# Substitutions in a minibinder against an acyl-CoA thioesterase

The starting design is a minibinder of 73 residues with no well-defined modelled position on its target, a YbgC/FadM family acyl-CoA thioesterase from Actinomycetota. Every structure and effect described here comes from computed prediction, not measurement.

Target sequence: MPAFTYSLRVRFNECDPQRVAFNANYLTYIDIAITDLYRQHFDDSYAEVMESNGVDVVVAEANLKFLAPARFDEEIEVAITVERLGNTSMEVSSLISRDGEALVTAELRYVFVDIATWEKTPIPAPIRETMAKFGPA

Starting binder sequence: SLFLSDDDDELTISLRNAGFDDDDESPANRKTKLEASVKFGKRSALFIFPNPDQLFSFLLAVEKAERYFRRRS

The predicted pose of the binder on its target:
Amino acid sequence: MPAFTYSLRVRFNECDPQRVAFNANYLTYIDIAITDLYRQHFDDSYAEVMESNGVDVVVAEANLKFLAPARFDEEIEVAITVERLGNTSMEVSSLISRDGEALVTAELRYVFVDIATWEKTPIPAPIRETMAKFGPA
Amino acid sequence: SLFLSDDDDELTISLRNAGFDDDDESPANRKTKLEASVKFGKRSALFIFPNPDQLFSFLLAVEKAERYFRRRS
């Protein structure tokens, strides 16, 4: 399957006085896109999926490059690609674009932990199987 | 790297939770600090945050600085 995509419109309160989106909001946009991926591909919300599998997810690393700004009232696309599925870790890339122009690139590494012990734990099979569908083309 | 070849005003932010690595066999480290590295051109700085609220405030401060540099282009 192709990369997962999520579209949103930049809101006024997400912008500085020059109507340029604050860069911190791109972290939120990526989080929203991933949360929506879980909602669309499981019967449950993100929280219910994690709880039913007895896990939580920690962001172990994130690297963002800010190439060009999004502005108030622009529609942007958040693309999510699952680059690698390790035993306990998942590497994700994101491209945030406007009409095909790259705005932000991001690389994130997530680690799954057992919610009771807070120890690293293998990616639960249902999550692994779903996330494998969004790998590189 | 101390040098950027073609992108003098590229802003990057790197976040790292020092308690976790990619070695699937190693136990999790009990370090709970969020490290943030902000890089603009060949300058960089490392910061440590105890919680996400302080990280968000830091990112806002970075954006104010970043907007200053963008006006110069």
């Amino acid at each position: 399957m192709p990369a997962f995509t999520y579209s949103l419109r930049v809101r006024f309160n997400e912008c500085d006085p020059q109507r340029v989106a604050f860069n911190a909001n791109y972290l939120t946009y990526i989080d929203i896109a991933i949360t929506d991926l879980y909602r669309q591909h499981f019967d449950d919300s993100y929280a219910e999926v994690m709880e039913s599998n007895g896990v939580d997810v920690v962001v172990a690393e994130a690297n963002l490059k800010f190439l060009a700004p999004a502005r108030f009232d622009e529609e942007i696309e958040v693309a999510i690609t699952v680059e690698r599925l390790g035993n306990t870790s998942m590497e994700v890339s994101s491209l945030i674009s406007r009409d095909g122009e790259a705005l932000v690139t991001a690389e994130l590494r997530y680690v799954f932990v057992d919610i009771a012990t807070w120890e690293k734990t293998p990616i639960p099979a249902p999550i692994r199987e779903t996330m494998a569908k969004f790998g590189p083309a | 790297s101390l040098f950027l070849s073609d992108d003098d005003d590229e802003l990057t932010i790197s976040l790292r939770n020092a308690g976790f690595d990619d070695d699937d066999e190693s136990p999790a480290n009990r370090k709970t600090k969020l490290e943030a590295s902000v890089k603009f051109g060949k300058r960089s700085a490392l910061f440590i945050f105890p919680n996400p609220d302080q990280l968000f405030s830091f990112l806002l401060a970075v954006e104010k600085a970043e907007r200053y540099f963008r006006r110069r282009s």

Each round makes substitutions in the binder and compares the result with the parent sequence, the best design so far.

Round 1. Tyrosine in place of loop residue Leu4, with histidine in place of Leu55 in the helix, is predicted to be helpful, and both enter the parent sequence. His55 hydrogen-bonds to target Asp31, which a leucine side chain cannot do, while Tyr4 finds no lasting partner. The new bond may help locate the helix, though neither substitution is tested alone.

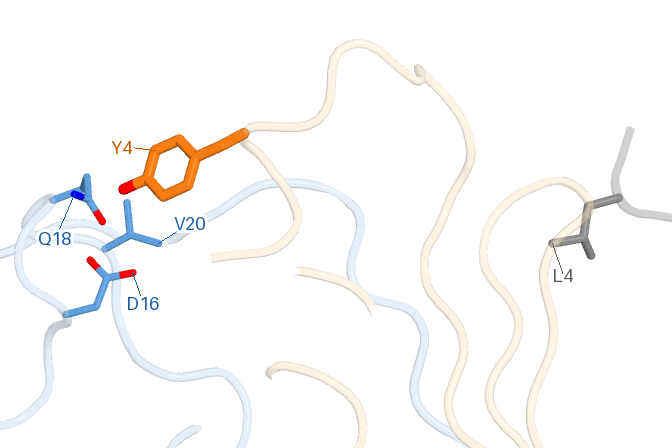
Tyrosine in place of Leu4 near target Asp16, Gln18 and Val20, with the old binder overlaid on the new pose, the old side chain gray, the new one orange and target residues blue. Only one of the repeated predictions is pictured each time, with dashes for its possible hydrogen bonds; the text goes by what most predictions agree on, which may be fewer bonds.

Round 2. Methionine in place of Leu11 in the first strand and glutamine in place of loop residue Asp24 are together predicted to be harmless, and the parent sequence stands. Met11 keeps leucine's backbone pairing and packing with target Phe66. Uncharged Gln24 gives up the salt bridge to target Lys120, and binder Asp23 leaves target Gly86 and Asn87, without evident cost.

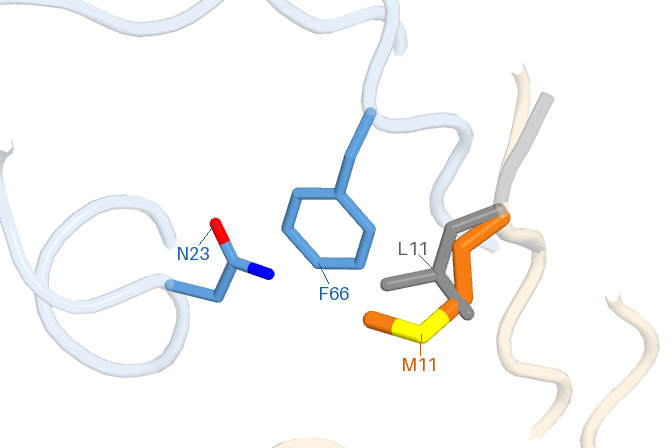
Methionine in place of Leu11, with target Asn23 and Phe66.

Round 3. Aspartate in place of Val62 in the helix is predicted to be very harmful and is discarded. Valine lies against target Asn23, Ala24 and Leu27; with aspartate, the binder no longer has a reliable pose. The likely cause is the expense of stripping water from a charge to bury it against a largely nonpolar patch.

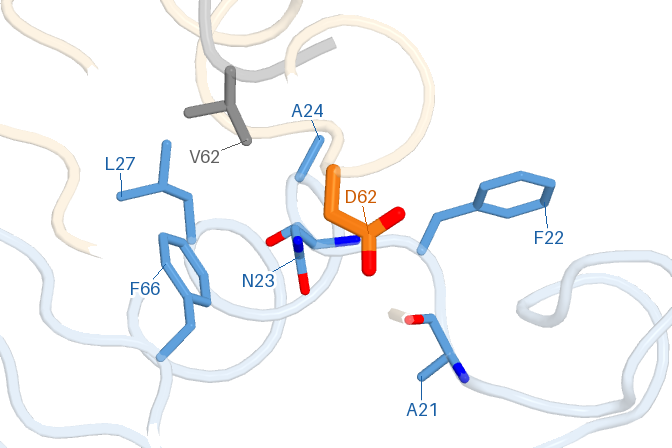
Aspartate in place of Val62, overlaid on the earlier pose, with target residues including Asn23, Ala24 and Leu27.

Round 4. With valine in place of strand residue Ile13 and proline in place of loop residue Asp22, the change is predicted to be harmless, and neither is kept. The smaller Val13 still pairs with the backbone of target Leu64 and touches Phe66. Position 22 trades a backbone hydrogen bond to target Lys120 for packing against Ala60, Arg109 and Val111, while binder Asp21 and Ser26 take up bonds to that lysine.

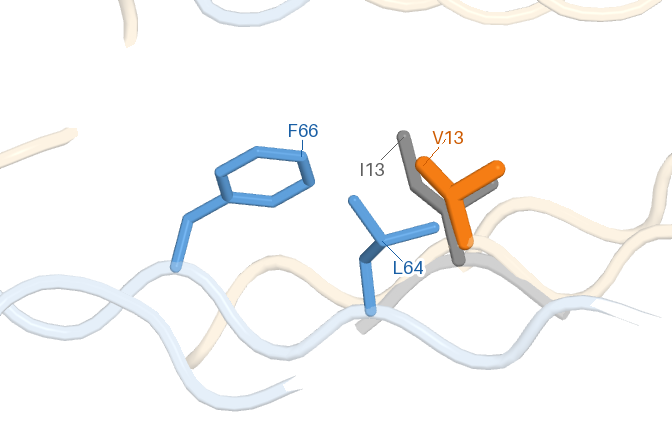
Valine in place of Ile13, with target Leu64 and Phe66.

Round 5. Tryptophan in place of strand residue Asn17, with methionine in place of Val62 in the helix, is predicted to be harmless, leaving the parent sequence unchanged. Trp17 preserves the backbone pairing with target Ala60 and also touches Val59. Met62 covers valine's patch and extends to target Phe66, so this site appears to accept a larger nonpolar group. Weakened loop contacts with target Lys120 and Arg84 may offset the added packing.

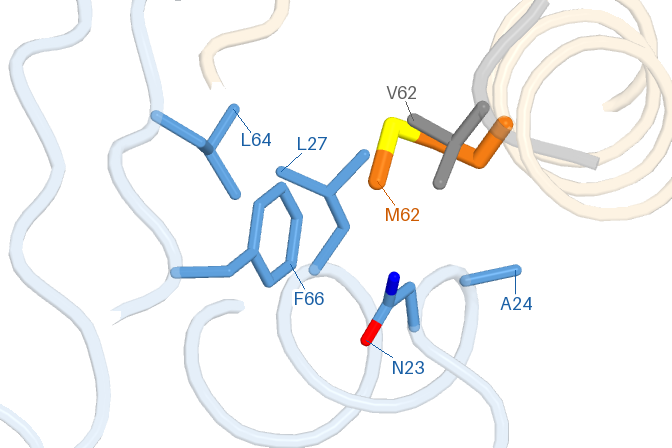
Methionine in place of Val62, with target Asn23, Ala24, Leu27, Leu64 and Phe66.

Round 6. In the loop, serine in place of Asp23 and proline in place of Glu25 are predicted to be harmless, and are not retained. Asp23's salt bridge to target Arg84 and hydrogen bonds to Asn87, Thr88 and Ser89 disappear, as does Glu25's contact with target Pro122. The loop may compensate by rearranging, since binder Asp22 now forms a salt bridge with target Arg109.

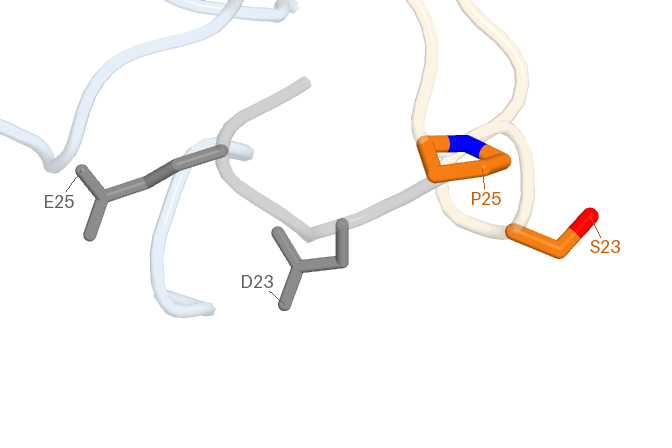
Serine in place of Asp23 and proline in place of Glu25, with the old binder overlaid on the new pose and no target residue near enough to draw.

Round 7. Glutamate in place of loop residue Asp24 is predicted to be helpful and joins the parent sequence. Whereas aspartate pairs with target Lys120, glutamate takes over the Arg84 salt bridge from binder Asp23, rests against target Gly86 and Asn87, and hydrogen-bonds to Asn87, Thr88 and Ser89. Its extra methylene plausibly lets the carboxylate reach these donors while the loop's backbone holds Lys120.

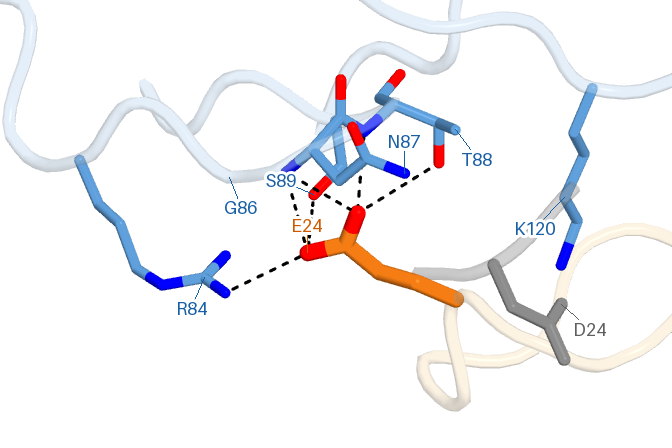
Glutamate in place of Asp24, with target Arg84, Gly86, Asn87, Thr88, Ser89 and Lys120.

Round 8. Aspartate in place of Thr12 and valine in place of Ile13, both in the first strand, are predicted to be harmful and are dropped. Position 12 still touches target Lys65, and position 13 still meets Leu64 and Phe66. Elsewhere, binder Glu10 leaves Lys65 and binder Glu24 loses a hydrogen bond to target Thr88. The unchanged local contacts do not explain the decline.

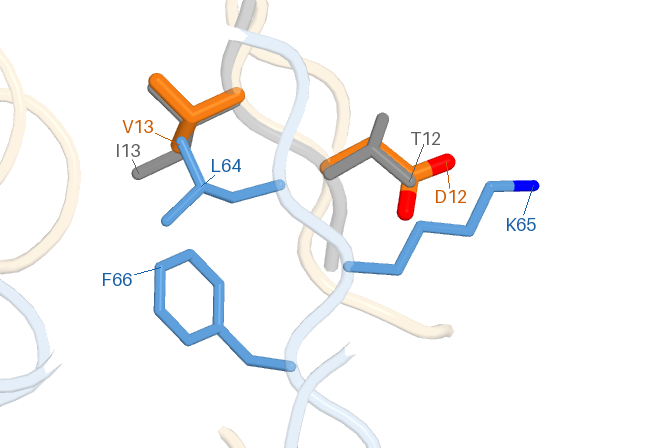
Aspartate in place of Thr12 and valine in place of Ile13, with target Leu64, Lys65 and Phe66.

Round 9. Combining valine in place of Ile13 with valine in place of Gln54 in the helix is predicted to be helpful, and both are carried forward. Val13 again matches isoleucine's contacts. Val54 forfeits glutamine's hydrogen bond to the backbone of target Val59 but stays against that residue, and binder Phe58 gains contact with target Leu27. A compact nonpolar group may seat the helix better, although the pair shares the credit.

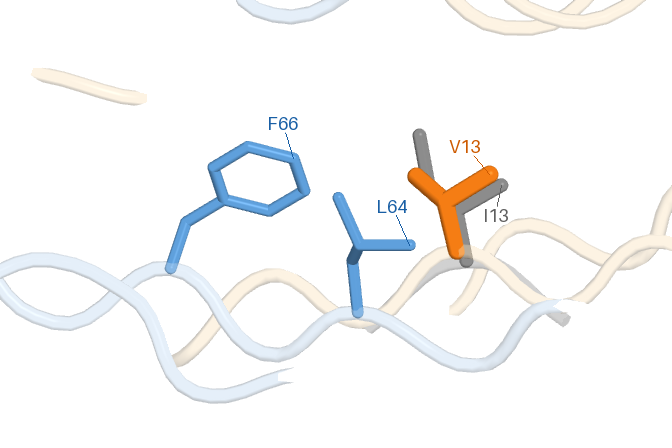
Valine in place of Ile13, with target Leu64 and Phe66.

Round 10. Tyrosine in place of strand residue Asn17 is predicted to be harmful, so asparagine stays. Both pair with the backbone of target Ala60 and lie against it, but binder Phe20 now loses its own contact with Ala60. That loss may matter; bulk alone is a doubtful explanation, given the tolerance of tryptophan in round 5.

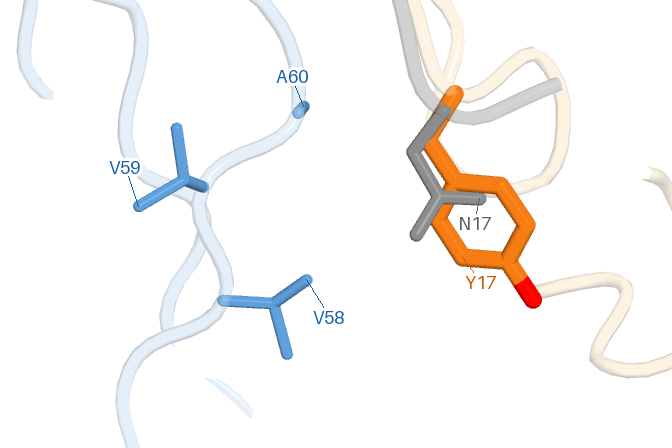
Tyrosine in place of Asn17, with target Val58, Val59 and Ala60.

Round 11. Lysine in place of loop residue Glu10, together with leucine in place of Phe58 in the helix, is predicted to be helpful; the parent sequence acquires both. Lys10 keeps the contact with target Lys65, reaches Leu67 and hydrogen-bonds to its backbone. Leu58 releases target Asn23 but still covers Ala24, Leu27, Leu64 and Phe66, so this hydrophobic site does not seem to need an aromatic ring.

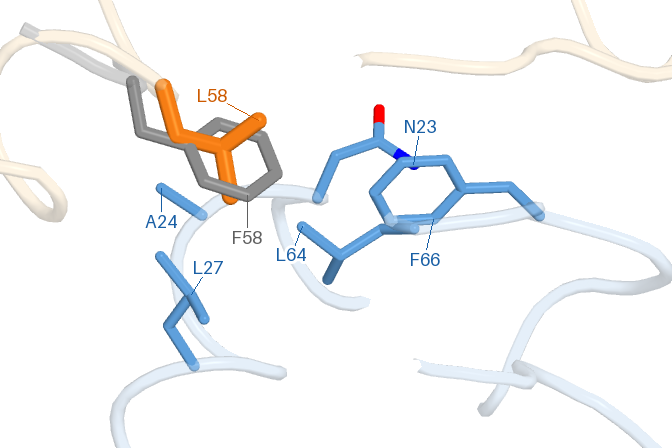
Leucine in place of Phe58, with target Asn23, Ala24, Leu27, Leu64 and Phe66.

Round 12. Glutamate in place of Lys10, with methionine in place of strand residue Leu11, is predicted to be harmful and is set aside. Met11 preserves the contacts with target Phe66. Glu10 touches target Lys65 and Leu67 but loses the bond to the Leu67 backbone. Since lysine can donate to a carbonyl and glutamate cannot, position 10 is the likelier cause.

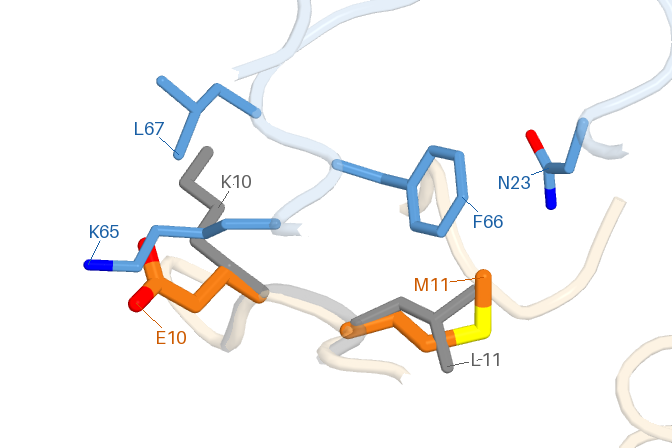
Glutamate in place of Lys10 and methionine in place of Leu11, with target Asn23, Lys65, Phe66 and Leu67.

Round 13. In the second strand, tyrosine in place of Leu34 is predicted to be harmful, and leucine remains. Leucine has no persistent target partner, whereas tyrosine hydrogen-bonds to the backbone of target Val59. Despite this and other gains, binder Leu15 loses its packing against target Ala62, suggesting that the larger ring disturbs the first strand.

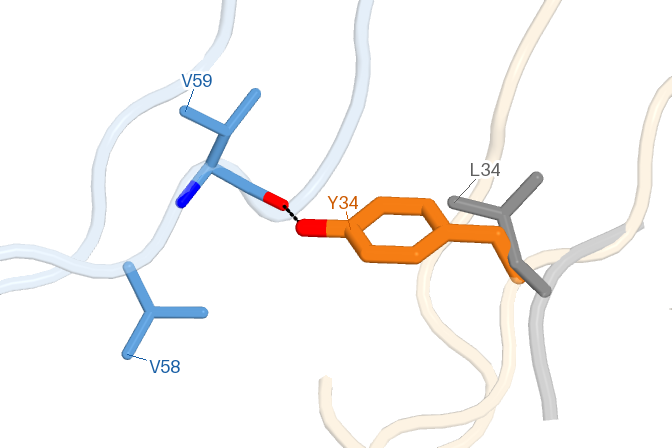
Tyrosine in place of Leu34, with target Val58 and Val59.

Round 14. Aspartate in place of Thr12 and threonine in place of Ser14, along the first strand, are predicted to be harmless but are not adopted. Where Thr12 only grazes the target, Asp12 forms a salt bridge with Lys65 and a hydrogen bond to Asn63. Thr14 keeps serine's bond to target Asn63 and adds contact with Glu61. These probably exposed additions bring no net gain, and binder Leu15 again loses its packing against target Ala62.

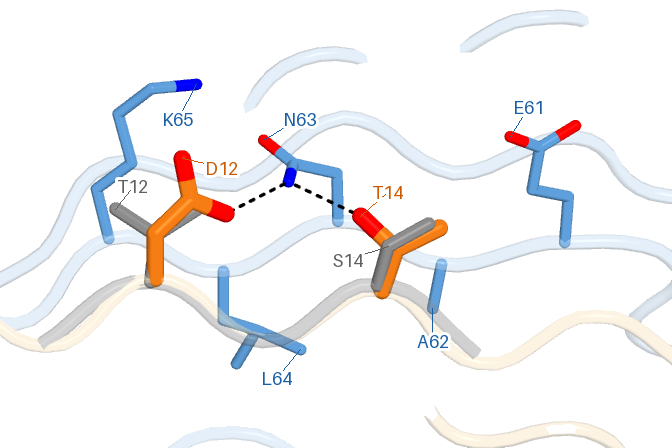
Aspartate in place of Thr12 and threonine in place of Ser14, with target Glu61 through Lys65.

Round 15. Glutamine in place of strand residue Arg16, with isoleucine in place of loop residue Asp22, is predicted to be harmful, and the parent sequence stands. Either residue at 16 only brushes target Ala60 and Glu61. Ile22 removes a like-charge approach to Glu61 but reduces the salt bridge with target Arg109 to simple contact. Lost charge complementarity at either position could contribute.

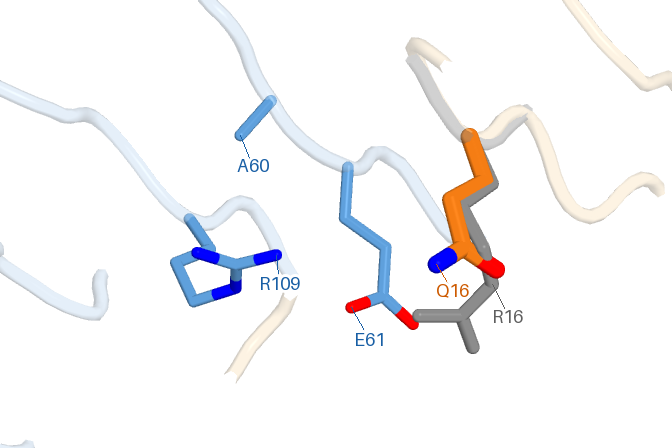
Glutamine in place of Arg16, with target Ala60, Glu61 and Arg109.

Round 16. Isoleucine in place of loop residue Phe20 and alanine in place of Leu58 in the helix are predicted to be harmful and are rejected. Ile20 keeps target Val58, Ala60 and Val111 but loses Val113 and the backbone bond to Arg109. Ala58 reaches only target Ala24, abandoning Leu27, Leu64 and Phe66. Both hydrophobic sites are probably underfilled, and binder Glu24 also loses its salt bridge to target Arg84.

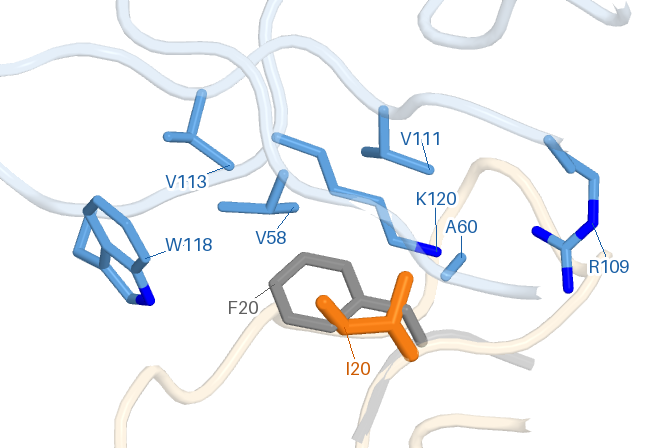
Isoleucine in place of Phe20, with target residues including Val58, Ala60, Arg109, Val111 and Val113.

The best design is the parent sequence from round 11, carrying Tyr4, Lys10, Val13, Glu24, Val54, His55 and Leu58. It is predicted to be far better than the start and has a confidently modelled interface.

Final binder sequence: SLFYSDDDDKLTVSLRNAGFDDDEESPANRKTKLEASVKFGKRSALFIFPNPDVHFSLLLAVEKAERYFRRRS

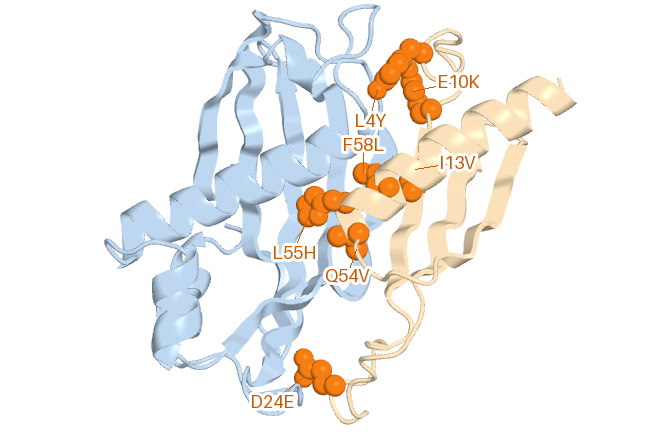
The final complex, with the target pale blue, the binder pale orange and side chains that differ from the start as orange spheres.

The predictions favor a binder that lays a strand alongside the target's own, with the backbones of binder residues 11, 13, 15 and 17 bonded to target Phe66, Leu64, Ala62 and Ala60. Nonpolar side chains suit 11, 13 and 15. At one end of this strand, binder Lys10 donates a hydrogen bond to target Leu67, and binder Tyr4 bonds to target Asn23 and lies against Ala68 and Pro69. At the other, binder Phe20 covers target Val58, Ala60, Val111 and Val113.

In the binder's helix, the predictions favor nonpolar residues at 54, 58, 59 and 62, facing the surface around target Ala24, Leu27, Val59 and Phe66, with histidine at 55 bonding to target Asp31. In the loop they favor glutamate at 24, reaching target Arg84 and the donors beside it. Aspartate at 22 complements target Arg109, though other arrangements of this loop are tolerated.

The clearest thing to avoid is a negative charge at binder position 62. The predictions also disfavor shrinking positions 20 and 58 together, and tyrosine at 17 or 34, where the substitution coincides with lost packing elsewhere.